The target is ribosomal protein S18 acetylase RimI from Burkholderiaceae.

Target sequence: MSTARALSLRPATPADADLIASIHSTSWQATYRGLLPDAFLDGEVTRERAAYWQVRLNAPGAERRNVVIAEIAGKPIGFACVERQPDSQWGVLLDNLHALPGHQGIGVGKLLMRAVVDWARAQGESQIYLYVLEGNTPAIGFYERQGWQFVGAEPDHMGGVDITALRYVLRLESAAGTGGR

Starting nanobody, numbered sequentially along the chain: QVQLVESVGGLVQPGDSLRLSCAASGPASLIFIMAWFRQVPGKEREFVSHIDTLGNTYYADSVEGRFTISRDSAKRTVYLQMNTLAPEDTAAYYCAASASFRPRRFVLDDFFSWGQGTLVTVSS

In silico complex, binder last:
């Protein structure tokens, strides 16, 4: 009988760029199979995510985003990225929430989501939004079970194909961060 | 790090054509999309077109059919061929680079490098 290991979170630093990129590209390769072109998923996604996170974690405006890594026994297995969007009518953007294949369904997503919500509340925001690819049924189901509501769809473009991005919002309890100080 | 230099724009007549170029220098391995944006004074910068490293292209509705984006990877240069220009195409045109095949609905922050812009004026 194996002992259950505790999930924990830590903040990312720029030194984590390759680590996050590896989790992100591995998650995309599994999740977007059949939704994005194989030439992208099997060819370029790993290099592309490595370049993306190198750029992202060193970009200006770091105070506007929070990147957290989920670990079991010191081993990174997931991450989330959330960012204030001052010009957006929908609030704070949950840009990424991913776990490695084989580590889904053990509470990593809920742990990451709680960190996202807590951070957004600490920023004084009343709402979070995200985009999820149409056809990503497991992610849609997860968000809906967490209380997110569908508010619209937009055409978008990714990996050389047209896609539909579904926008979901989560209203935060009013003044929770204010009331808790 | 990555620097983008646009060609000189110009003053043209309605119906004319003009071709812009954007040369990239520095670490090309960071660039997965090259894009054109434009800005009319007093308005937000708006997306025009992009091309990815696989050659796929995408256009704003307002320019589709009139503008063509292309790439010469040997020269690290992107071109915007603008045909059938109209006064409403008058703007500063900016070249931009992204490390992502999925800029968030052309969110400006997803572009890590920008040219300084070049003015295209279509006389009224």
């Amino acid at each position: 009988m194996s002992t259950a290991r505790a999930l924990s979170l830590r903040p990312a630093t720029p030194a984590d760029a390759d680590l996050i990129a590896s989790i992100h590209s591995t998650s995309w390769q599994a999740t977007y199979r059949g939704l994005l072109p194989d030439a992208f998923l099997d060819g370029e996604v790993t290099r592309e995510r490595a370049a993306y996170w190198q750029v992202r974690l060193n970009a200006p405006g770091a105070e506007r985003r929070n990147v957290v890594i989920a670990e079991i026994a010191g081993k990174p297995i997931g991450f989330a990225c959330v960012e204030r969007q001052p010009d957006s009518q929908w609030g704070v953007l949950l840009d990424n929430l991913h776990a490695l294949p084989g580590h889904q369904g053990i509470g990593v997503g809920k742990l990451l989501m709680r960190a996202v919500v807590d951070w957004a509340r600490a920023q004084g925001e009343s709402q979070i939004y995200l985009y999820v690819l149409e056809g990503n049924t497991p992610a849609i189901g997860f968000y809906e079970r967490q209380g997110w509501q569908f508010v619209g769809a937009e055409p978008d473009h990714m990996g050389g194909v047209d896609i539909t991005a579904l926008r979901y919002v989560l209203r935060l309890e009013s003044a929770a961060g204010t009331g808790g100080r | 790090q990555v620097q983008l230099v646009e060609s000189v724009g110009g003053l043209v007549q309605p119906g004319d054509s003009l071709r812009l170029s954007c040369a990239a220098s520095g670490p090309a391995s960071l660039i997965f999309i090259m894009a054109w944006f434009r800005q009319v004074p007093g308005k937000e910068r708006e997306f025009v077109s992009h091309i990815d490293t696989l050659g796929n292209t995408y256009y704003a509705d307002s320019v589709e059919g009139r503008f063509t984006i292309s790439r010469d990877s040997a020269k690290r240069t992107v071109y915007l061929q603008m045909n059938t220009l109209a006064p409403e195409d008058t703007a500063a045109y900016y070249c931009a680079a992204s490390a992502s095949f999925r800029p968030r609905r052309f969110v400006l922050d997803d572009f890590f490098s920008w040219g300084q812009g070049t003015l295209v004026t279509v006389s009224s």

All structures and binding changes here are computed predictions, not experimental observations.

The first mutant, R102W+V107I in CDR3, is predicted to be advantageous. The binder's R102 touches only the target's M158, whereas tryptophan also reaches W28, L36 and F40, nonpolar neighbors that suit a broad ring. V107 has no lasting contact, but the longer isoleucine meets the target's L93 and Y131. The pose shifts, bringing the binder's F106 against target Y131 and E154. Either change could be responsible, and both enter the incumbent, the best design so far.

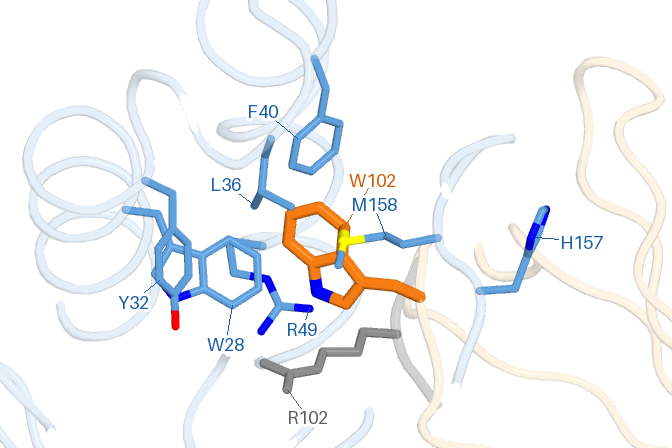
R102W among target W28, L36, F40 and M158, with the old side chain gray, the new one orange and target residues blue. Here and below, any dashes link polar atoms that lie close in one sampled model; the text goes by what most predictions agree on, which may be fewer bonds.

With W102L+F106L, both in CDR3, predicted binding is much weaker. The model cannot place this mutant reliably, so there are no new contacts to read. The incumbent loses the tryptophan against target F40 and M158 and the phenylalanine against Y131 and E154, and two leucines may leave too little surface.

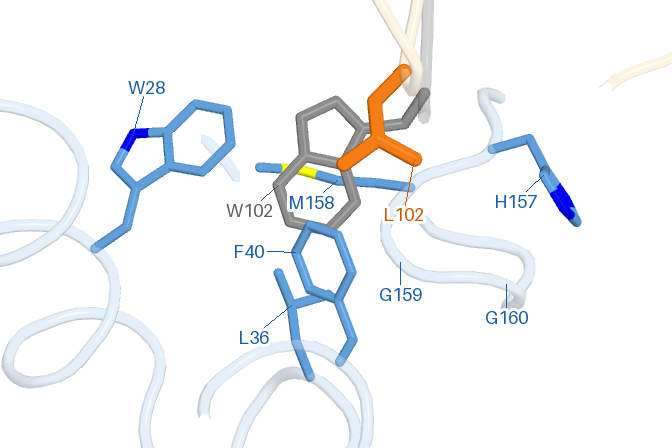
W102L with target W28, L36, F40 and M158.

F32Y+N56Y+Y58W+F106L, spanning all three CDRs, is strongly disfavored by the calculation. In CDR1, Y32 only grazes the target's E48 and loses A51. In CDR2, Y56 keeps target G160, while W58 hydrogen-bonds to H157 but leaves D156. In the shifted pose, L106 retains only target E154. Larger rings buy little here, though no single change can be blamed.

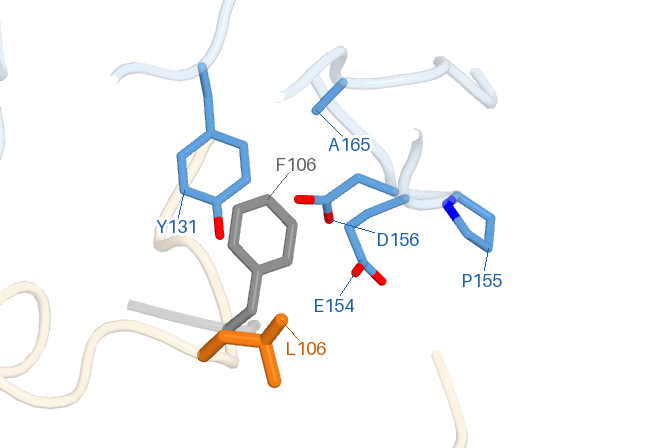
F106L with target Y131, E154, D156 and A165.

F32T+F101V+I107F+D109N is predicted to be very damaging. T32 in CDR1 loses steady contact. In CDR3, the small V101 gives up target F40, G159 and a backbone hydrogen bond to E48, while F107 keeps Y131 but loses L93. N109 escapes the like charge of target E83 and hydrogen-bonds to Q85 and D95, but forfeits a salt bridge to R64. The pose moves, and lost packing plausibly outweighs the gains.

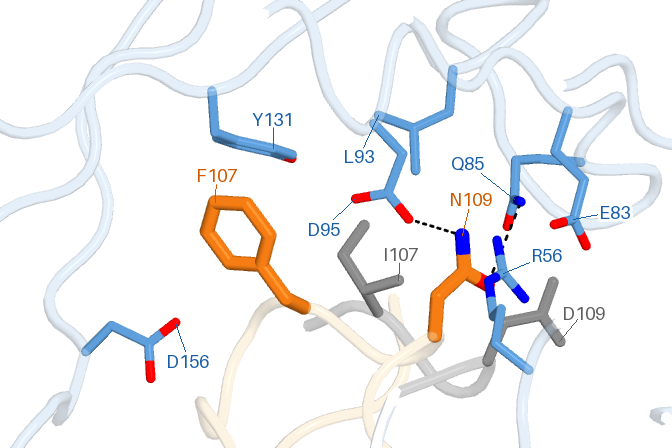
D109N and I107F with target R56, E83, Q85, L93, D95 and Y131.

The calculation heavily disfavors the CDR3 mutant A99F+R104N+F106H+F112D and finds no dependable pose. In the incumbent, A99 and F112 both rest on the target's V55, so added bulk at one and a charge at the other may fit poorly. Neutral N104 cannot reproduce the salt bridge to target D95, and H106 makes the ring beside target Y131 more polar.

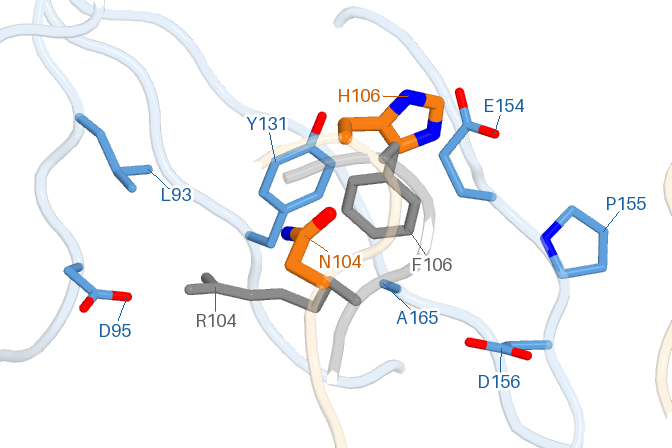
F106H and R104N with target D95, Y131, E154 and D156.

Predicted binding is far weaker for F106L+I107Q, again without a trustworthy pose. These CDR3 neighbors share the target's Y131 in the incumbent, and I107 also covers L93. A polar amide may be a poor partner for that hydrophobic surface.

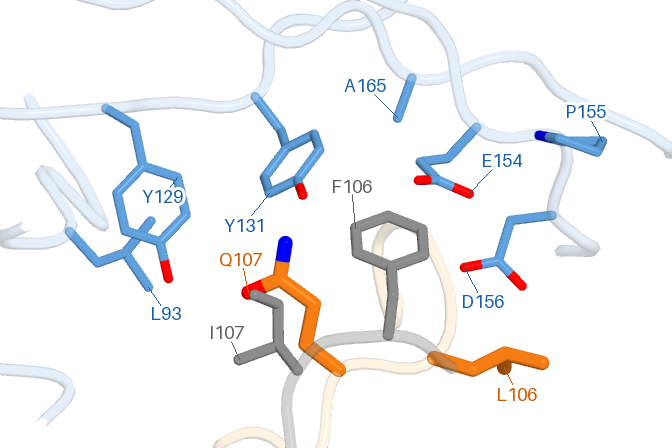
F106L and I107Q laid onto the incumbent's pose, with target L93, Y131 and E154.

L30M+F32Y+R105L+F106Y is predicted to be tolerated, scoring about level with the incumbent, which stays. In CDR1, M30 keeps target V55 and Y32 keeps A51. In CDR3, Y106 preserves the phenylalanine's contacts, while L105 still touches target D156 but loses the hydrogen bonds to P155 and D156. A new hydrogen bond from binder D110 to target Y52 may compensate.

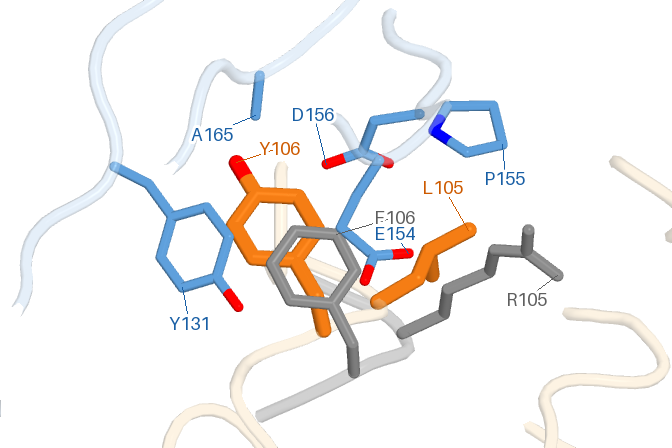
F106Y and R105L with target Y131, E154, P155 and D156.

L30Q+S100D+F101Y+R105S makes predicted binding much weaker. Q30 in CDR1 still meets target V55. In CDR3, S100 hydrogen-bonds to both E48 and R49 of the target; aspartate forms a salt bridge with R49 but puts a negative charge beside E48, a likely cost. Y101 loses target F40 and G159, and S105 bonds to D156 but no longer to P155.

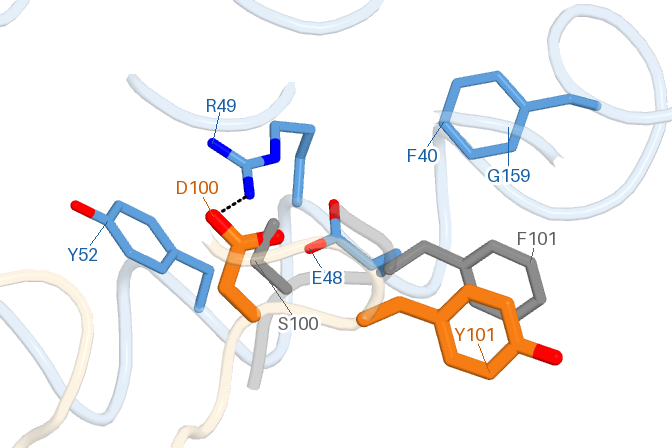
F101Y and S100D with target F40, E48, R49 and Y52.

D52E+S100T is disfavored by the calculation. The binder's D52 in CDR2 just brushes target G159, and glutamate makes no stable contact. T100 in CDR3 keeps serine's hydrogen bonds to target E48 and R49, so the local contacts explain little. Elsewhere, binder L30 leaves target V55 and binder R105 loses its bond to P155, hinting at a disturbed fit.

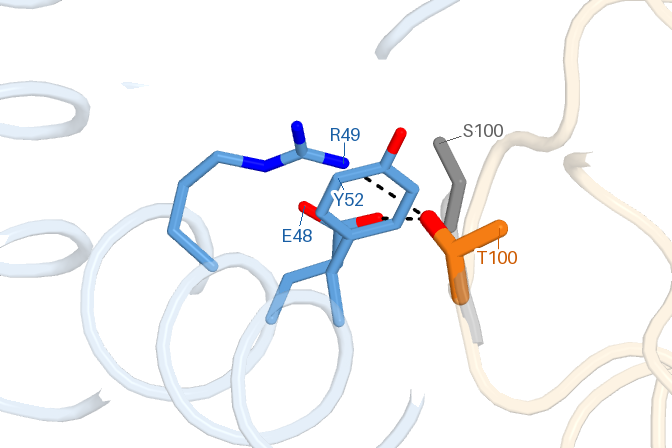
S100T with target E48, R49 and Y52.

For Y58S+S100H+W102I+R105Y, predicted binding is far weaker and the placement is too uncertain to interpret. The mutant removes the CDR2 ring beside target H157 and the CDR3 ring beside F40. It also puts a bulky histidine where serine sits by target E48 and R49, and replaces the arginine next to D156. Any of these could contribute.

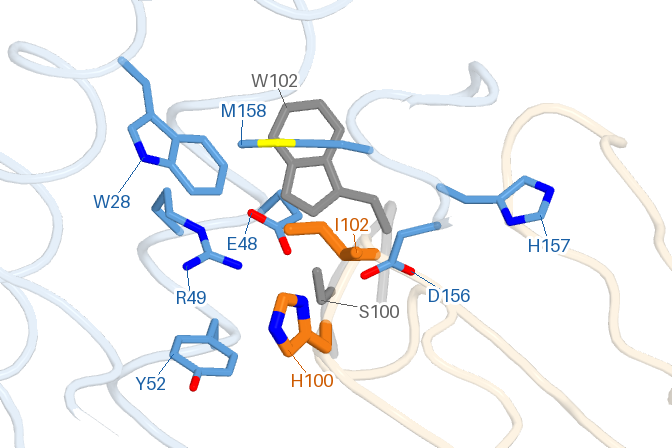
W102I and S100H with target W28, E48, R49 and M158.

F106L alone is predicted to be advantageous and joins the incumbent. This CDR3 leucine keeps target Y131, E154 and D156, drops A165, and adds a backbone hydrogen bond to D156. The pose shifts: binder F101 trades target F40 for R47, and W102 gains G160 and a hydrogen bond to E44. The smaller side chain may let the loop settle better. The earlier losses involving F106L therefore probably reflect the accompanying changes, or the combinations.

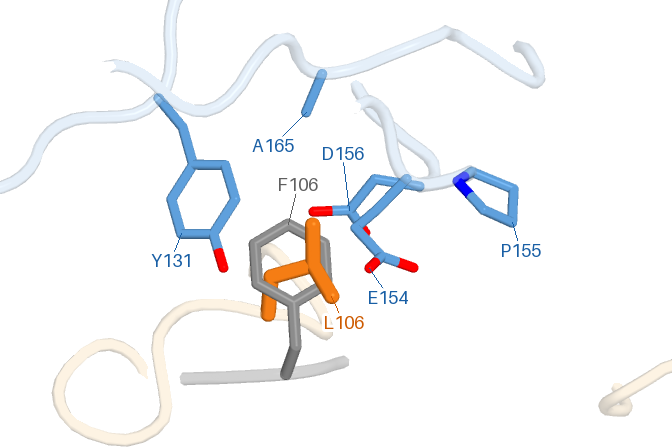
F106L with target Y131, E154, D156 and A165.

Predicted binding is weaker with W102F+L106F in CDR3. Phenylalanine at 102 still meets target F40 but lacks the ring NH needed to hydrogen-bond to E44. F106 regains target A165 and loses the backbone bond to D156. Since this also undoes the previous gain, the cost of W102F itself is unclear.

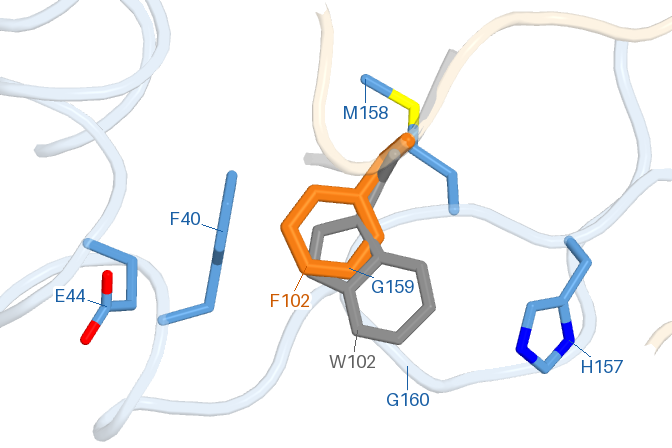
W102F with target F40, E44, M158 and G159.

W102E+R105F, also in CDR3, is predicted to be severely damaging, and no credible pose emerges. Glutamate replaces a ring that lies against target F40 and donates a hydrogen bond to E44, so it could both lose packing and be repelled. F105 also removes a positive charge near the target's D156.

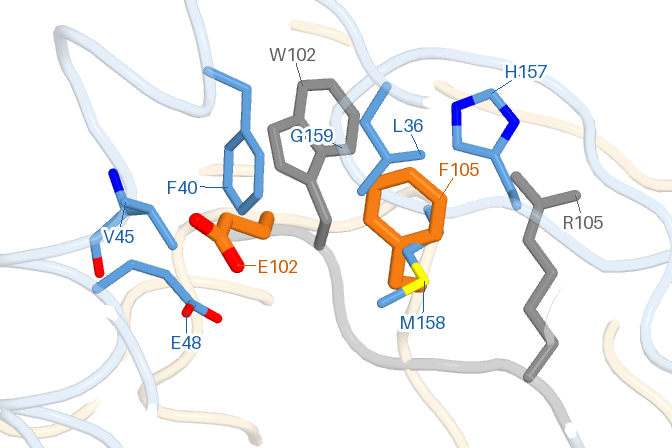
W102E and R105F laid onto the incumbent's pose, with target F40, E48, H157 and M158.

The calculation disfavors L106F+I107V, which restores two starting CDR3 residues. The shorter V107 touches target Y131 but not L93, and F106 again lacks the backbone bond to D156. Binder W102 also loses target E44 and G160. This fits a preference for isoleucine at 107, although reverting 106 could suffice to explain the loss.

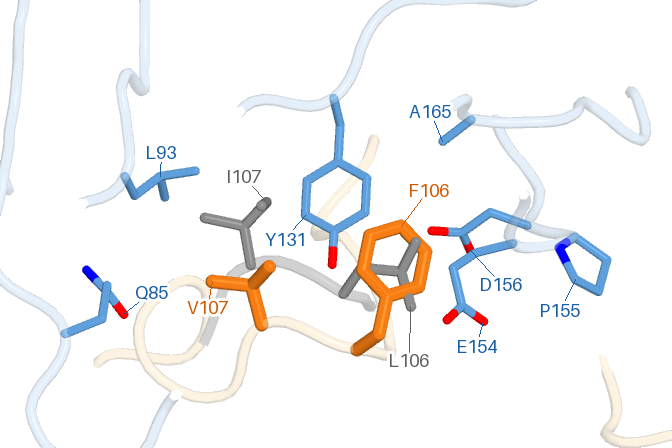
L106F and I107V with target L93, Y131, E154 and D156.

Y58N+W102H+L106K+D109Q gives stronger predicted binding and becomes the incumbent. N58 in CDR2 lets go of target H157. In CDR3, H102 retains target F40 and the hydrogen bond to E44, and adds one to the backbone of G160. K106 leaves target Y131 but keeps the backbone bond to D156 and forms a salt bridge with E154. Q109 sheds the like charge near target E83, keeps its bond to Q85 and contacts R56. Better polar matching is a plausible reason, but no change is isolated.

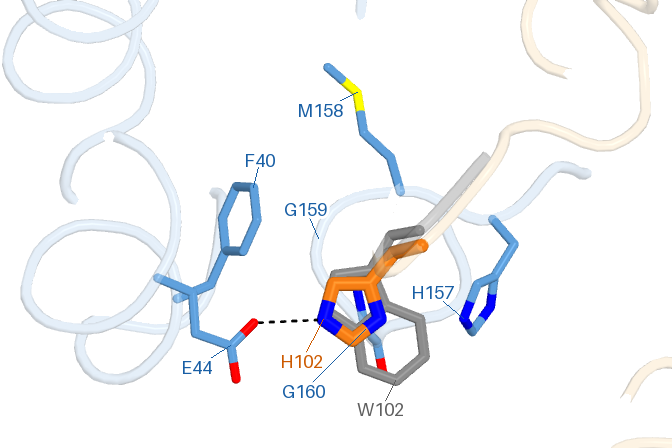
W102H with target F40, E44, G159 and G160.

This is the best design overall, carrying Y58N+R102H+F106K+V107I+D109Q relative to the start. Its predicted binding is much stronger than the starting nanobody's, and its interface is modelled with confidence.

Final sequence: QVQLVESVGGLVQPGDSLRLSCAASGPASLIFIMAWFRQVPGKEREFVSHIDTLGNTNYADSVEGRFTISRDSAKRTVYLQMNTLAPEDTAAYYCAASASFHPRRKILQDFFSWGQGTLVTVSS

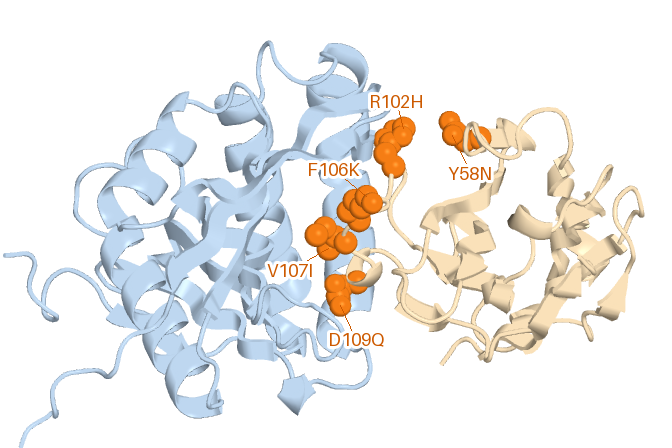
The final complex, with the target pale blue, the binder pale orange and side chains that differ from the start as orange spheres.

The predictions favor an interface carried mainly by CDR3, though most preferences are inferred from combined changes. Binder position 102 suits a ring that can donate a hydrogen bond, histidine or tryptophan, beside target F40 and E44. Position 106 does better with leucine than phenylalanine, and the best design uses lysine to pair with target E154. Position 107 suits isoleucine against target L93 and Y131, and 109 accommodates a neutral amide near target E83 and Q85.

The favored designs also keep binder S100 and F101 at target E48, R104 paired with D95, the backbone of R105 bonded to D156, and nonpolar L30, A99 and F112 around V55. The calculations argue against aliphatic or acidic residues at 102, acidic or bulkier ones at 100, a polar residue at 107, and giving up the phenylalanine at 101.